This nanobody has to grip a patch of helix and loop that is crowded with charge. Acidic and basic side chains sit close together, with a few greasy residues between them, so a binder residue that satisfies one charge can easily repel its neighbour. The target is the Na+-translocating membrane potential-generating system MpsC domain-containing protein from Chamaesiphon, possibly one domain of it. Structures and outcomes alike are computed, not measured, and real binding may not follow them.

Target sequence: MVNAELTVGQLERKLSQKLQALYKEKLGHRPSQITCKLFDQKVVIIIEDSITPTEQLLLATGDNRLAEQVRSNLDEAIAPYIRETIEQILEAKVEDLLIDATIETGRMAIVTVLADNPIARKIEATPKGKKLPKASAIPFS

Starting nanobody: EVQLVESGGGLVQTGDSLRLSCAASGSGFEDMYPAWFRQAPGKQRELVARVFNRRENDYADFAKVRFTISRDTAKQTVYLQMSSLRPEDTAVYYCAVSDVFPAYWGQGTQVTVSS

The two are predicted to dock like this:
């Protein structure tokens, strides 16, 4: 049984881990880092080292235009899987999925707009004796 | 590491109800997201329903009113209750669990709905 009591940070890390696995499974290449940040009804995802070995070879031989075309086609092909992963992990429908990449730096960015706020467990900063406003409990509502 | 076995399919008539069961064995099931898919001959496999833990379960449009997915964690079992069945519901129904995407699939159970 999967318990729905995950914090925002736990959701972000789980999404990063699942997206890493997705890229390895579908593209045969594991990015060096995926960072996910949830805010309001949005998710920003930055992927480092997103370039596959095939694309790297094309760049090395001077076929930059072809490498860019391959990147665009791969992004289109993997987008449905990215959408499905986001929806399952965040339990929220994706309204928009915007993808762009800078092939020269190997960086990829994904901006997602959700139909609903993800449900996350609120973190209260009580371990250090602080009283904090409940502002962190509102970002997803 | 998870094995899934569907049961409960069969031949029924239009308007009948049918309950599909999916028994999971192995480890890791509790950390995964179960779902039901179906595939009619010559068509692509399509989502029927998937479990959400923090809000209402997710249903395809054709299933929203007539089908209900549920889970019994103690038995490691997922159910699909189908009612008001129609001939167009004829398909092989597959149980699946997701890790990143549906990673484990059952062998499928045939549901045939006659006129």
């Amino acid at each position: 049984m999967v318990n729905a009591e995950l914090t925002v940070g736990q959701l972000e890390r789980k999404l990063s881990q699942k997206l890493q696995a997705l890229y390895k499974e579908k593209l045969g290449h594991r990015p060096s880092q995926i960072t996910c940040k949830l805010f309001d009804q949005k998710v920003v995802i930055i992927i480092e080292d997103s370039i596959t070995p095939t694309e790297q070879l094309l760049l090395a031989t001077g076929d930059n235009r072809l490498a860019e075309q391959v990147r665009s086609n791969l992004d289109e092909a993997i987008a449905p899987y990215i959408r499905e992963t986001i929806e399952q992990i965040l339990e929220a429908k994706v309204e928009d999925l915007l993808i762009d990449a800078t092939i020269e730096t190997g960086r990829m960015a994904i901006v997602t707009v959700l139909a609903d706020n993800p449900i996350a467990r609120k973190i209260e900063a009580t371990p250090k004796g602080k009283k904090l406003p409940k502002a962190s409990a509102i970002p997803f509502s | 590491e998870v094995q899934l076995v569907e049961s409960g399919g069969g031949l029924v008539q239009t308007g009948d109800s049918l309950r599909l069961s999916c028994a999971a064995s192995g480890s890791g099931f509790e950390d995964m997201y179960p779902a039901w898919f179906r595939q009619a001959p010559g068509k692509q496999r399509e989502l029927v329903a998937r479990v959400f833990n923090r809000r209402e379960n997710d249903y395809a449009d054709f299933a929203k009113v007539r089908f209900t997915i549920s889970r019994d964690t103690a038995k490691q079992t997922v159910y699909l209750q189908m009612s008001s069945l129609r001939p167009e519901d004829t398909a092989v129904y597959y149980c699946a669990v997701s890790d990143v995407f549906p990673a484990y699939w059952g062998q499928g159970t045939q549901v045939t709905v006659s006129s």

Numbering runs sequentially along each chain, so the nanobody numbers are not Kabat. On the target, the helices supply Lys14, Lys18, Leu22, Glu84, Glu87 and Gln88, and nearby loops supply Val2, Glu91, Lys93, Asp116 and Ile119. In the starting model, the binder's CDR2 does most of the work: Arg50 pairs with target Glu87, Arg54 with Glu91, Arg55 with Asp116 and Asp58 with Lys93. CDR3 adds Asp99, paired with target Lys18, and Phe101, set against Leu22. Each trial below is compared with the incumbent, the best design up to that point.

Trial 1 made the edit Arg50Gly/Asn53Ile in CDR2, and it is predicted to be severely damaging, so the starting design stayed the incumbent. Arg50 had formed a salt bridge with target Glu87, and Asn53 a backbone hydrogen bond to Glu91. The variant had no reliable placement on the target. Glycine has no charge to offer Glu87, which probably contributed, though the two edits can't be separated.

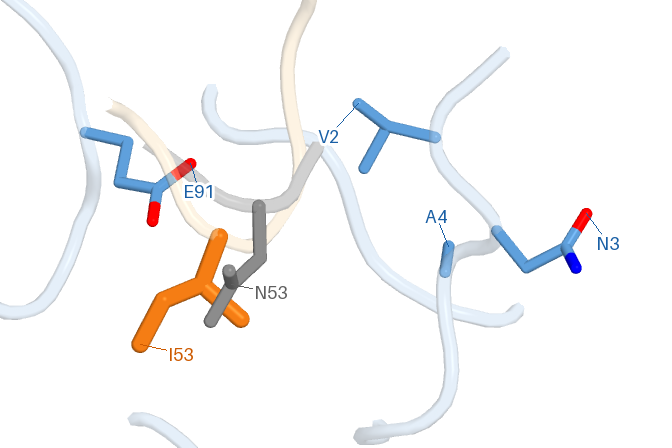
Close-up of Asn53Ile near target Val2, Asn3, Ala4 and Glu91, with the old side chain gray, the new one orange and the target's residues blue. Here and below, any dashes link polar atoms that lie close in one sampled model; the discussion ignores those that don't recur across predictions.

Trial 2 combined Phe52Ile in CDR2 with Asp99Glu in CDR3. Predicted binding was greatly reduced, and the incumbent was kept. Phe52 had lain against target Gln88 and Glu91, while Asp99 paired with Lys18. Glutamate keeps the negative charge but is longer, and isoleucine is greasy but not aromatic. Either change might have upset the fit; the model lost its confident interface, so no new contacts can be compared.

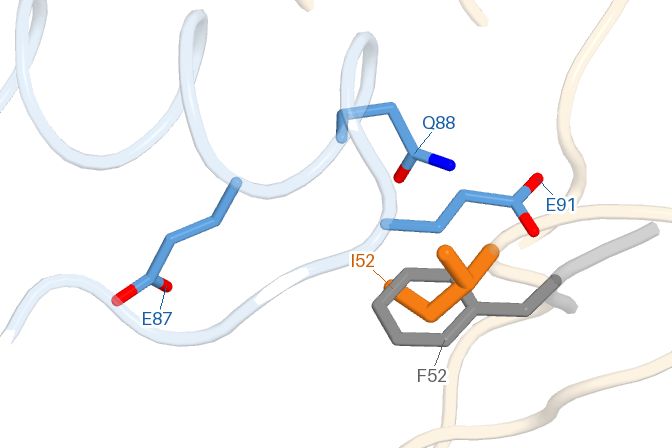
Phe52Ile beside target Glu87, Gln88 and Glu91, with the variant laid onto the earlier design's pose.

Trial 3 tested Asn53Ser/Arg55His, again in CDR2, and is expected to be a far weaker binder. It was not carried forward. Arg55 had been busy, with a salt bridge to target Asp116, side-chain hydrogen bonds to the backbone of Glu91 and Asn117, and packing against Ile119. Histidine is smaller and less reliably charged, so it probably makes a poorer partner for Asp116. Asn53Ser may also have contributed.

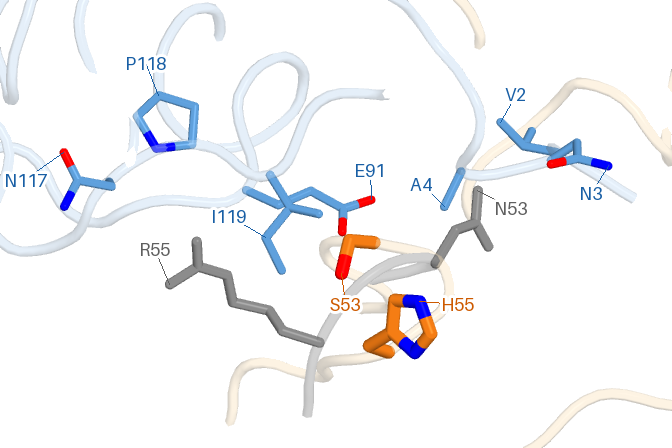
Asn53Ser and Arg55His near target Glu91, Asn117 and Ile119, with the variant laid onto the earlier design's pose.

Trial 4 carried three edits, Glu30Asp/Arg54Lys/Pro102Val, in CDR1, CDR2 and CDR3 respectively. The set is predicted to be heavily damaging, and the incumbent stood. Glu30 had packed against target Met1, Arg54 had formed a salt bridge with Glu91 and a side-chain hydrogen bond to the backbone of Ile89, and Pro102 had no steady target contact. Two of the swaps preserve charge, so charge loss doesn't explain the result, and nothing here shows which edit mattered.

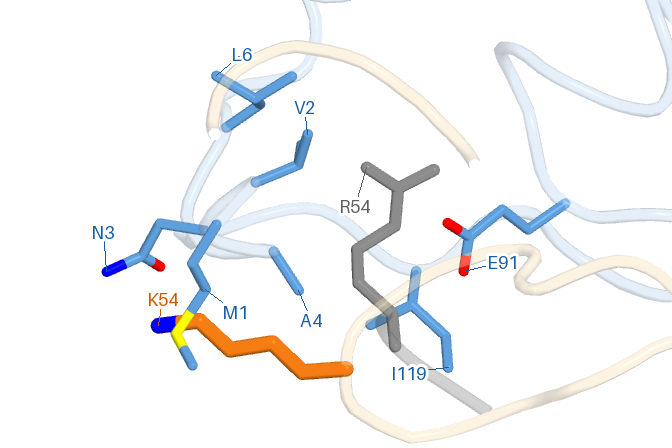
Arg54Lys near target Asn3, Glu91 and Ile119, with the variant laid onto the earlier design's pose.

Trial 5 made Asn53Tyr/Arg55Val in CDR2. Predicted binding was improved, and this became the new incumbent. Tyr53 kept the backbone hydrogen bond to target Glu91 and added packing against Val2, a sensible use of a large aromatic ring. Val55 gave up the Asp116 salt bridge and made only marginal contact with Glu91 and Ile119. Elsewhere, Tyr33 gained packing on Ile89, while Arg54 lost its salt bridge with Glu91. The new packing by Tyr53 may have outweighed these losses, but the pair was tested only together.

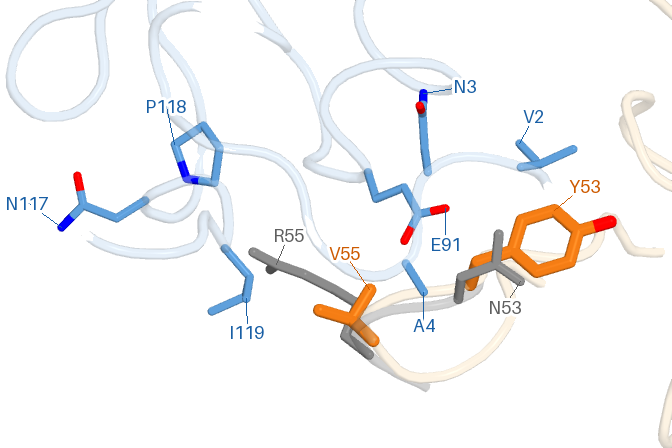
Asn53Tyr and Arg55Val near target Val2, Glu91, Asn117 and Ile119.

Trial 6 paired Tyr33Leu in CDR1 with Arg54Lys in CDR2, and is expected to be a much weaker binder than the incumbent, which was retained. Tyr33 had hydrogen-bonded to target Asn3 and Lys14 and packed on Val2, Gln88 and Ile89. Arg54 had reached the backbone of several residues, including Asn3 and Ile119. Leucine can't make tyrosine's side-chain hydrogen bonds, a likely cost, and the variant had no dependable pose.

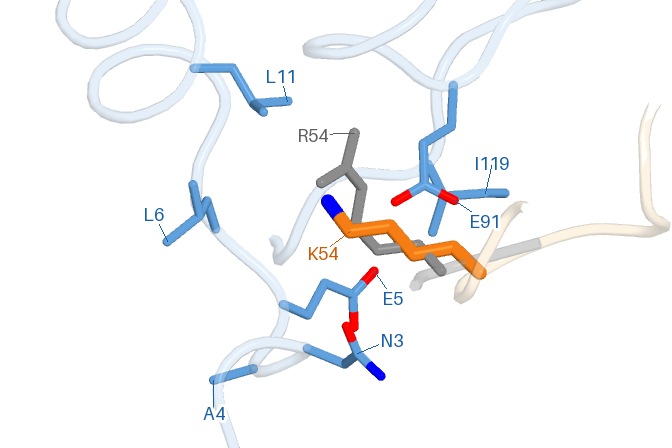
Arg54Lys near target Asn3, Ala4, Glu91 and Ile119.

Trial 7 brought together Met32Ile in CDR1 and Arg50Lys/Asp58Tyr in CDR2. It is predicted to be strongly damaging, leaving the incumbent unchanged. Met32 had only grazed target Val2. Arg50 had paired with Glu87 while sitting near the like-charged Lys93, and Asp58 had paired with Lys93 while sitting near the like-charged Glu87. Tyrosine removes Asp58's charge and adds bulk, which may have been hard to accommodate. Lysine keeps the positive charge at position 50, so charge alone evidently didn't rescue the set.

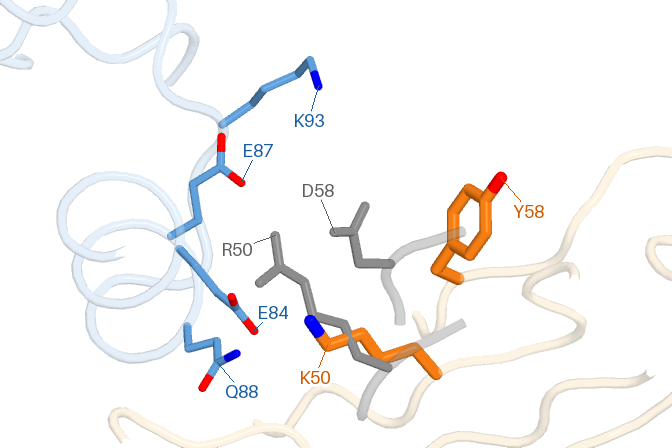
Arg50Lys and Asp58Tyr near target Glu84, Glu87, Gln88 and Lys93.

Trial 8 tried Phe52Tyr/Arg54Asn, both in CDR2. Predicted binding fell sharply, and the incumbent remained. Phe52 had packed on target Glu87, Gln88 and Glu91; tyrosine would keep the ring but add a polar hydroxyl. Arg54 had made its many backbone hydrogen bonds and packed on Ala4, Glu91 and Ile119. Asparagine is shorter and uncharged, so it probably can't cover the same ground.

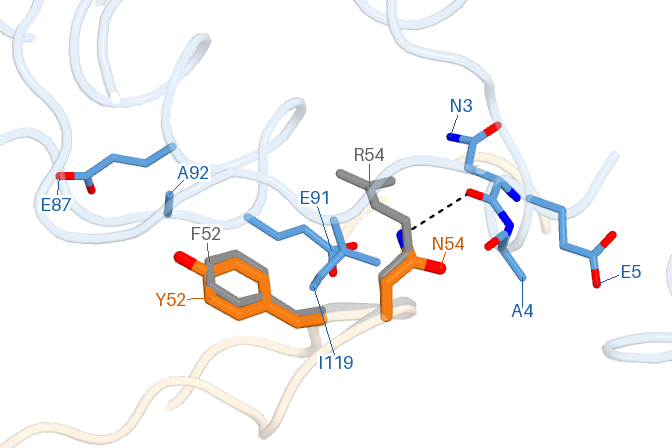
Phe52Tyr and Arg54Asn near target Asn3, Glu87, Glu91 and Ile119.

Trial 9 revisited the same two CDR2 positions with Phe52Thr/Arg54Gln, and is expected to be a far weaker binder. The incumbent was kept. The contacts at stake were those of trial 8. Threonine has no ring and far less surface to set against target Gln88 and Glu91, while glutamine is longer than asparagine but still uncharged. Loss of the aromatic ring is a reasonable suspect, though not an isolated one.

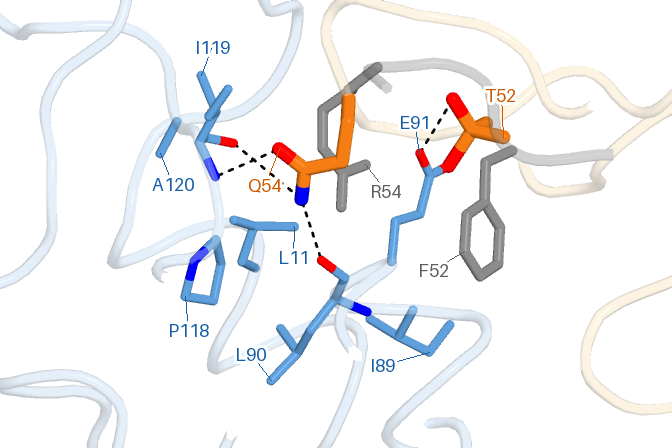
Phe52Thr and Arg54Gln near target Ile89, Leu90, Glu91 and Ile119.

Trial 10 repeated trial 6's Tyr33Leu/Arg54Lys and added Val100Gly in CDR3. This set is predicted to be advantageous, and it became the incumbent. Leu33 packed on target Gln88 and Glu91, while Lys54 kept its backbone hydrogen bond to Glu91 and its packing on Ile119. Val100 had packed on Leu22; Gly100 instead made backbone hydrogen bonds to Thr85 and Gln88. Arg50 also gained a salt bridge with Glu84, and Asp99 one with Lys14. Because trial 6 started from the same incumbent, Val100Gly is what turned that failing pair into a success. Glycine's small size probably let the loop come close enough for those bonds.

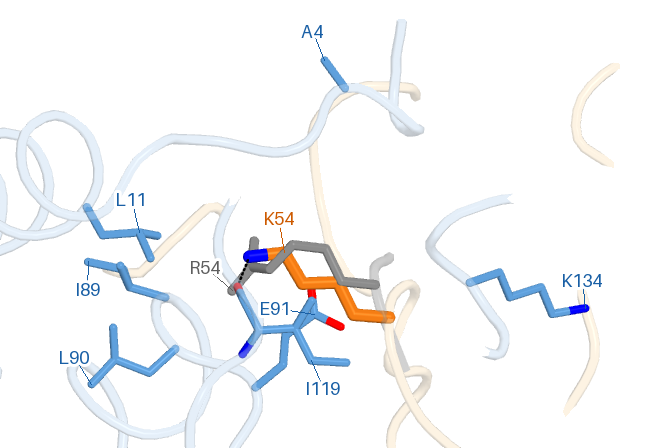
Arg54Lys near target Ile89, Leu90, Glu91 and Ile119.

Trial 11 made Glu30Thr/Lys54Gly/Phe101Tyr, one edit in each CDR. The set is predicted to be very damaging and was dropped. Glu30 had packed on target Val2, Lys54 on Glu91 and Ile119, and Phe101 on Ala21, Leu22 and Glu25. Glycine leaves Lys54's packing with no side chain to replace it, and tyrosine brings a polar group towards a partly greasy pocket. Either could have hurt.

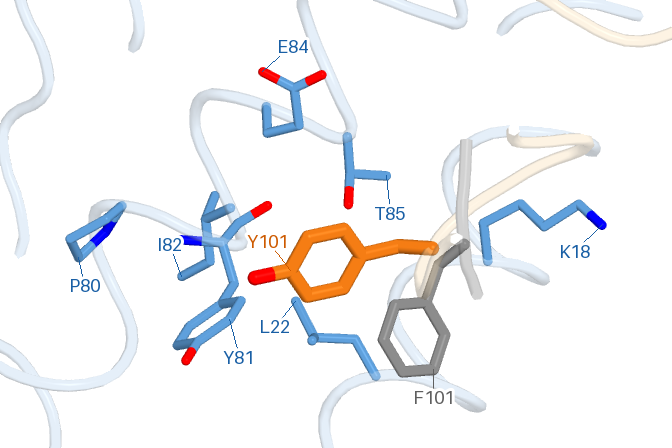
Phe101Tyr near target Lys18, Leu22, Glu84 and Thr85, with the variant laid onto the earlier design's pose.

Trial 12 made Val55Arg/Asp58Asn in CDR2, returning position 55 to its starting residue. It is expected to be a stronger binder, and became the incumbent. Arg55 regained the salt bridge with target Asp116 and the side-chain hydrogen bonds to the backbone of Glu91 and Asn117. Asn58 gave up the salt bridge with Lys93, but also the like-charge clash with Glu87. Opposite charge at 55 and less repulsion at 58 both fit the gain; their shares are unknown.

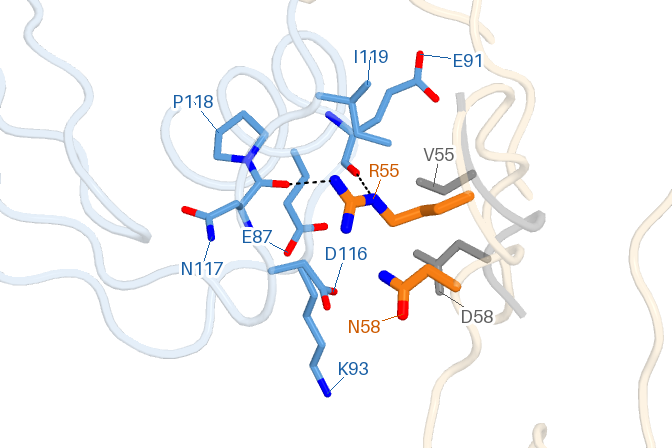
Val55Arg and Asp58Asn near target Glu87, Lys93, Asp116 and Asn117.

Trial 13 combined Arg55Ile in CDR2 with Gly100Val in CDR3. Predicted binding was drastically reduced, so the incumbent held. Isoleucine can't pair with target Asp116, and valine restored the bulk at position 100, where glycine had been bonding through its backbone to Thr85 and Gln88. Both losses are plausible causes, and no trustworthy pose remained to tell them apart.

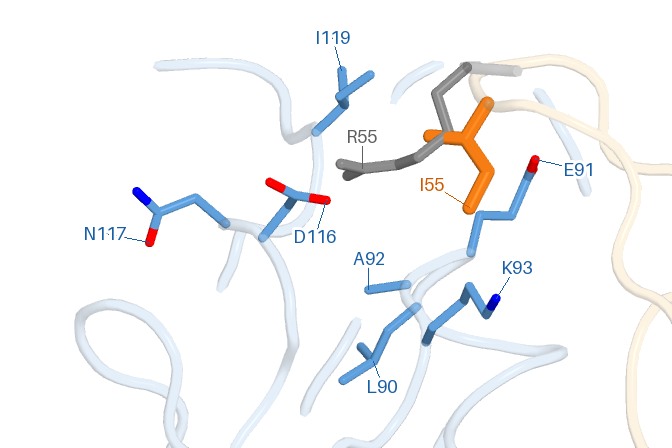
Arg55Ile near target Glu91, Asp116, Asn117 and Ile119.

Trial 14 changed two neighbours in CDR3, Ser98Asp/Asp99Tyr, and is predicted to be severely damaging. It was not carried forward. This time the variant did have a readable interface. Asp98 formed a salt bridge with target Lys18, but Ser98's hydrogen bond to Gln88 and Asp99's salt bridge with Lys14 were gone, Tyr99 only brushed Gln88, and Gly100 lost its bond to Thr85. Moving the negative charge one position along apparently didn't compensate, though the contacts alone hardly explain so large a drop.

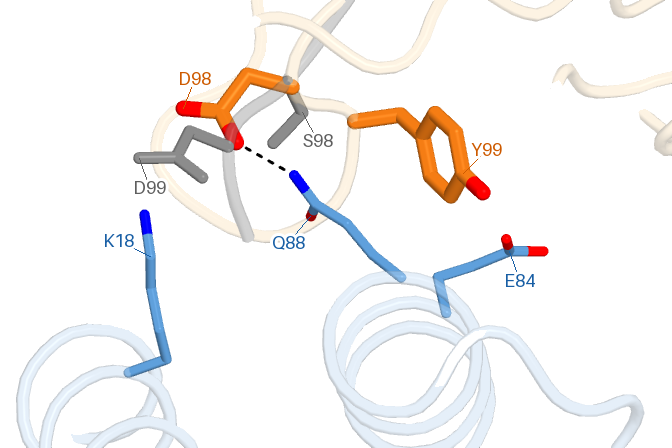
Ser98Asp and Asp99Tyr near target Lys18, Glu84 and Gln88, with the old binder laid onto the new pose.

Trial 15 made Arg50Tyr/Phe52Val in CDR2, and is expected to be a much weaker binder; the incumbent stayed. Arg50 had paired with both target Glu84 and Glu87 and packed on Gln88, while Phe52 packed on Glu91 and Ala92. Tyrosine carries no positive charge for the two glutamates, the likeliest cost, and valine is smaller than phenylalanine.

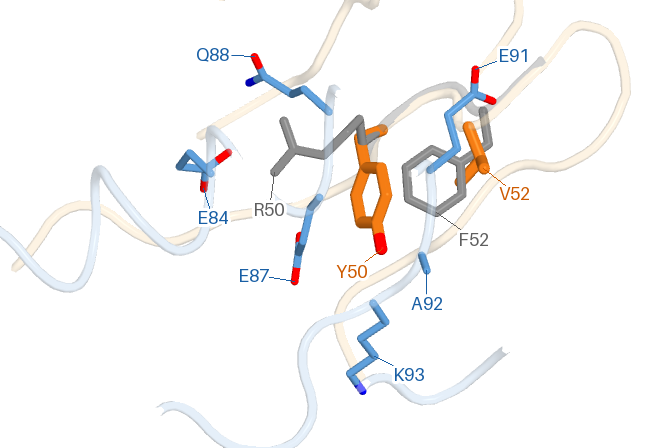
Arg50Tyr and Phe52Val near target Glu84, Glu87, Glu91 and Ala92, with the variant laid onto the earlier design's pose.

Trial 16 made Tyr53Trp in CDR2 and Ser98Thr/Gly100Pro in CDR3. The trio is predicted to be profoundly damaging and was rejected. Tyr53 had a backbone hydrogen bond to target Glu91, Ser98 a hydrogen bond to Gln88, and Gly100 its backbone bonds to Thr85 and Gln88. Proline is rigid where glycine is flexible, so it is the leading suspect, but the other two edits aren't cleared.

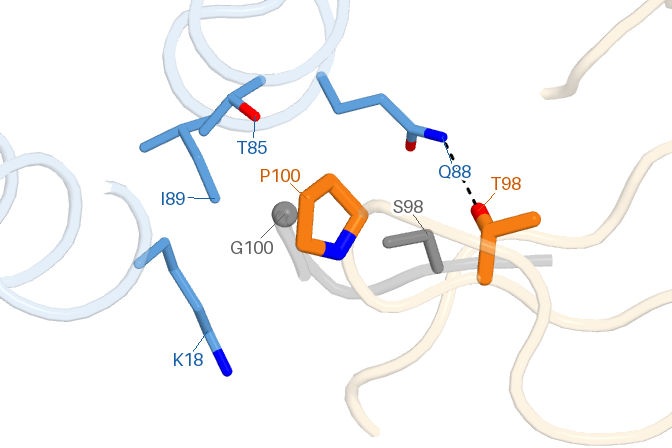
Ser98Thr and Gly100Pro near target Lys18, Thr85 and Gln88.

Trial 17 made Arg50Ile/Phe52Leu in CDR2. Predicted binding was very much reduced, and the incumbent was unchanged. As in trial 15, the edit removed the positive charge facing target Glu84 and Glu87 and the ring facing Glu91 and Ala92. Isoleucine and leucine are both greasy, but neither replaces those features, which probably explains the loss.

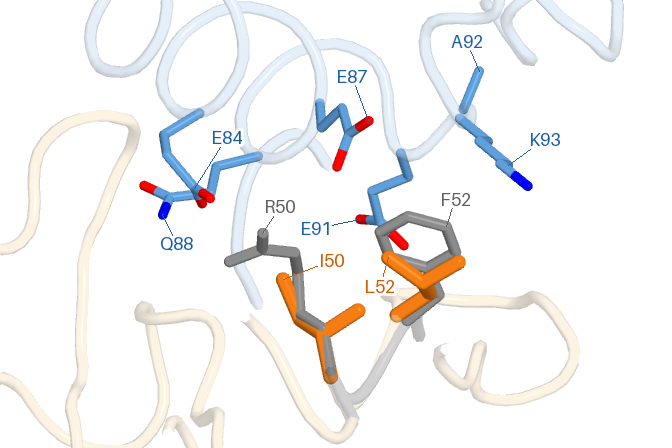
Arg50Ile and Phe52Leu near target Glu84, Glu87, Glu91 and Ala92, with the variant laid onto the earlier design's pose.

The best design overall was therefore the one from trial 12, predicted to be a far stronger binder than the start. It differs by Tyr33Leu, Asn53Tyr, Arg54Lys, Asp58Asn and Val100Gly.

Final nanobody: EVQLVESGGGLVQTGDSLRLSCAASGSGFEDMLPAWFRQAPGKQRELVARVFYKRENNYADFAKVRFTISRDTAKQTVYLQMSSLRPEDTAVYYCAVSDGFPAYWGQGTQVTVSS

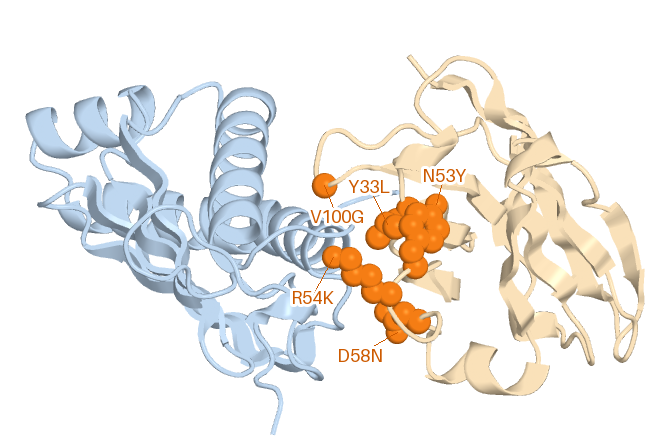
The whole final complex, with the target pale blue, the binder pale orange and the side chains that differ from the start shown as orange spheres.

What does this target want from a binder? The predictions favor arginine at position 50, facing target Glu84 and Glu87: glycine, lysine, tyrosine and isoleucine all failed there, though always alongside other edits. They favor phenylalanine at 52, against Glu91 and Ala92, where isoleucine, tyrosine, threonine, valine and leucine failed, again never alone. At 53, tyrosine came with a gain, and serine, isoleucine and tryptophan with losses.

Position 54 seems to want a long, positively charged side chain. Lysine worked in one setting and failed in two, while asparagine, glutamine and glycine appeared only in failures. At 55, arginine suits Asp116, but valine was also part of an improvement, so the charge looks helpful rather than essential. At 58, neutral asparagine beside Glu87 and Lys93 did well in company, and bulky tyrosine did not.

In CDR3, glycine at 100 has the clearest support, since adding it rescued a failing pair; valine and proline there later accompanied losses. Aspartate at 99 fits the target's lysines, and neither glutamate nor tyrosine replaced it successfully. Keeping Ser98 and Phe101 is the cautious choice. Above all, avoid stripping charge that faces an opposite charge, and avoid bulk or stiffness at position 100.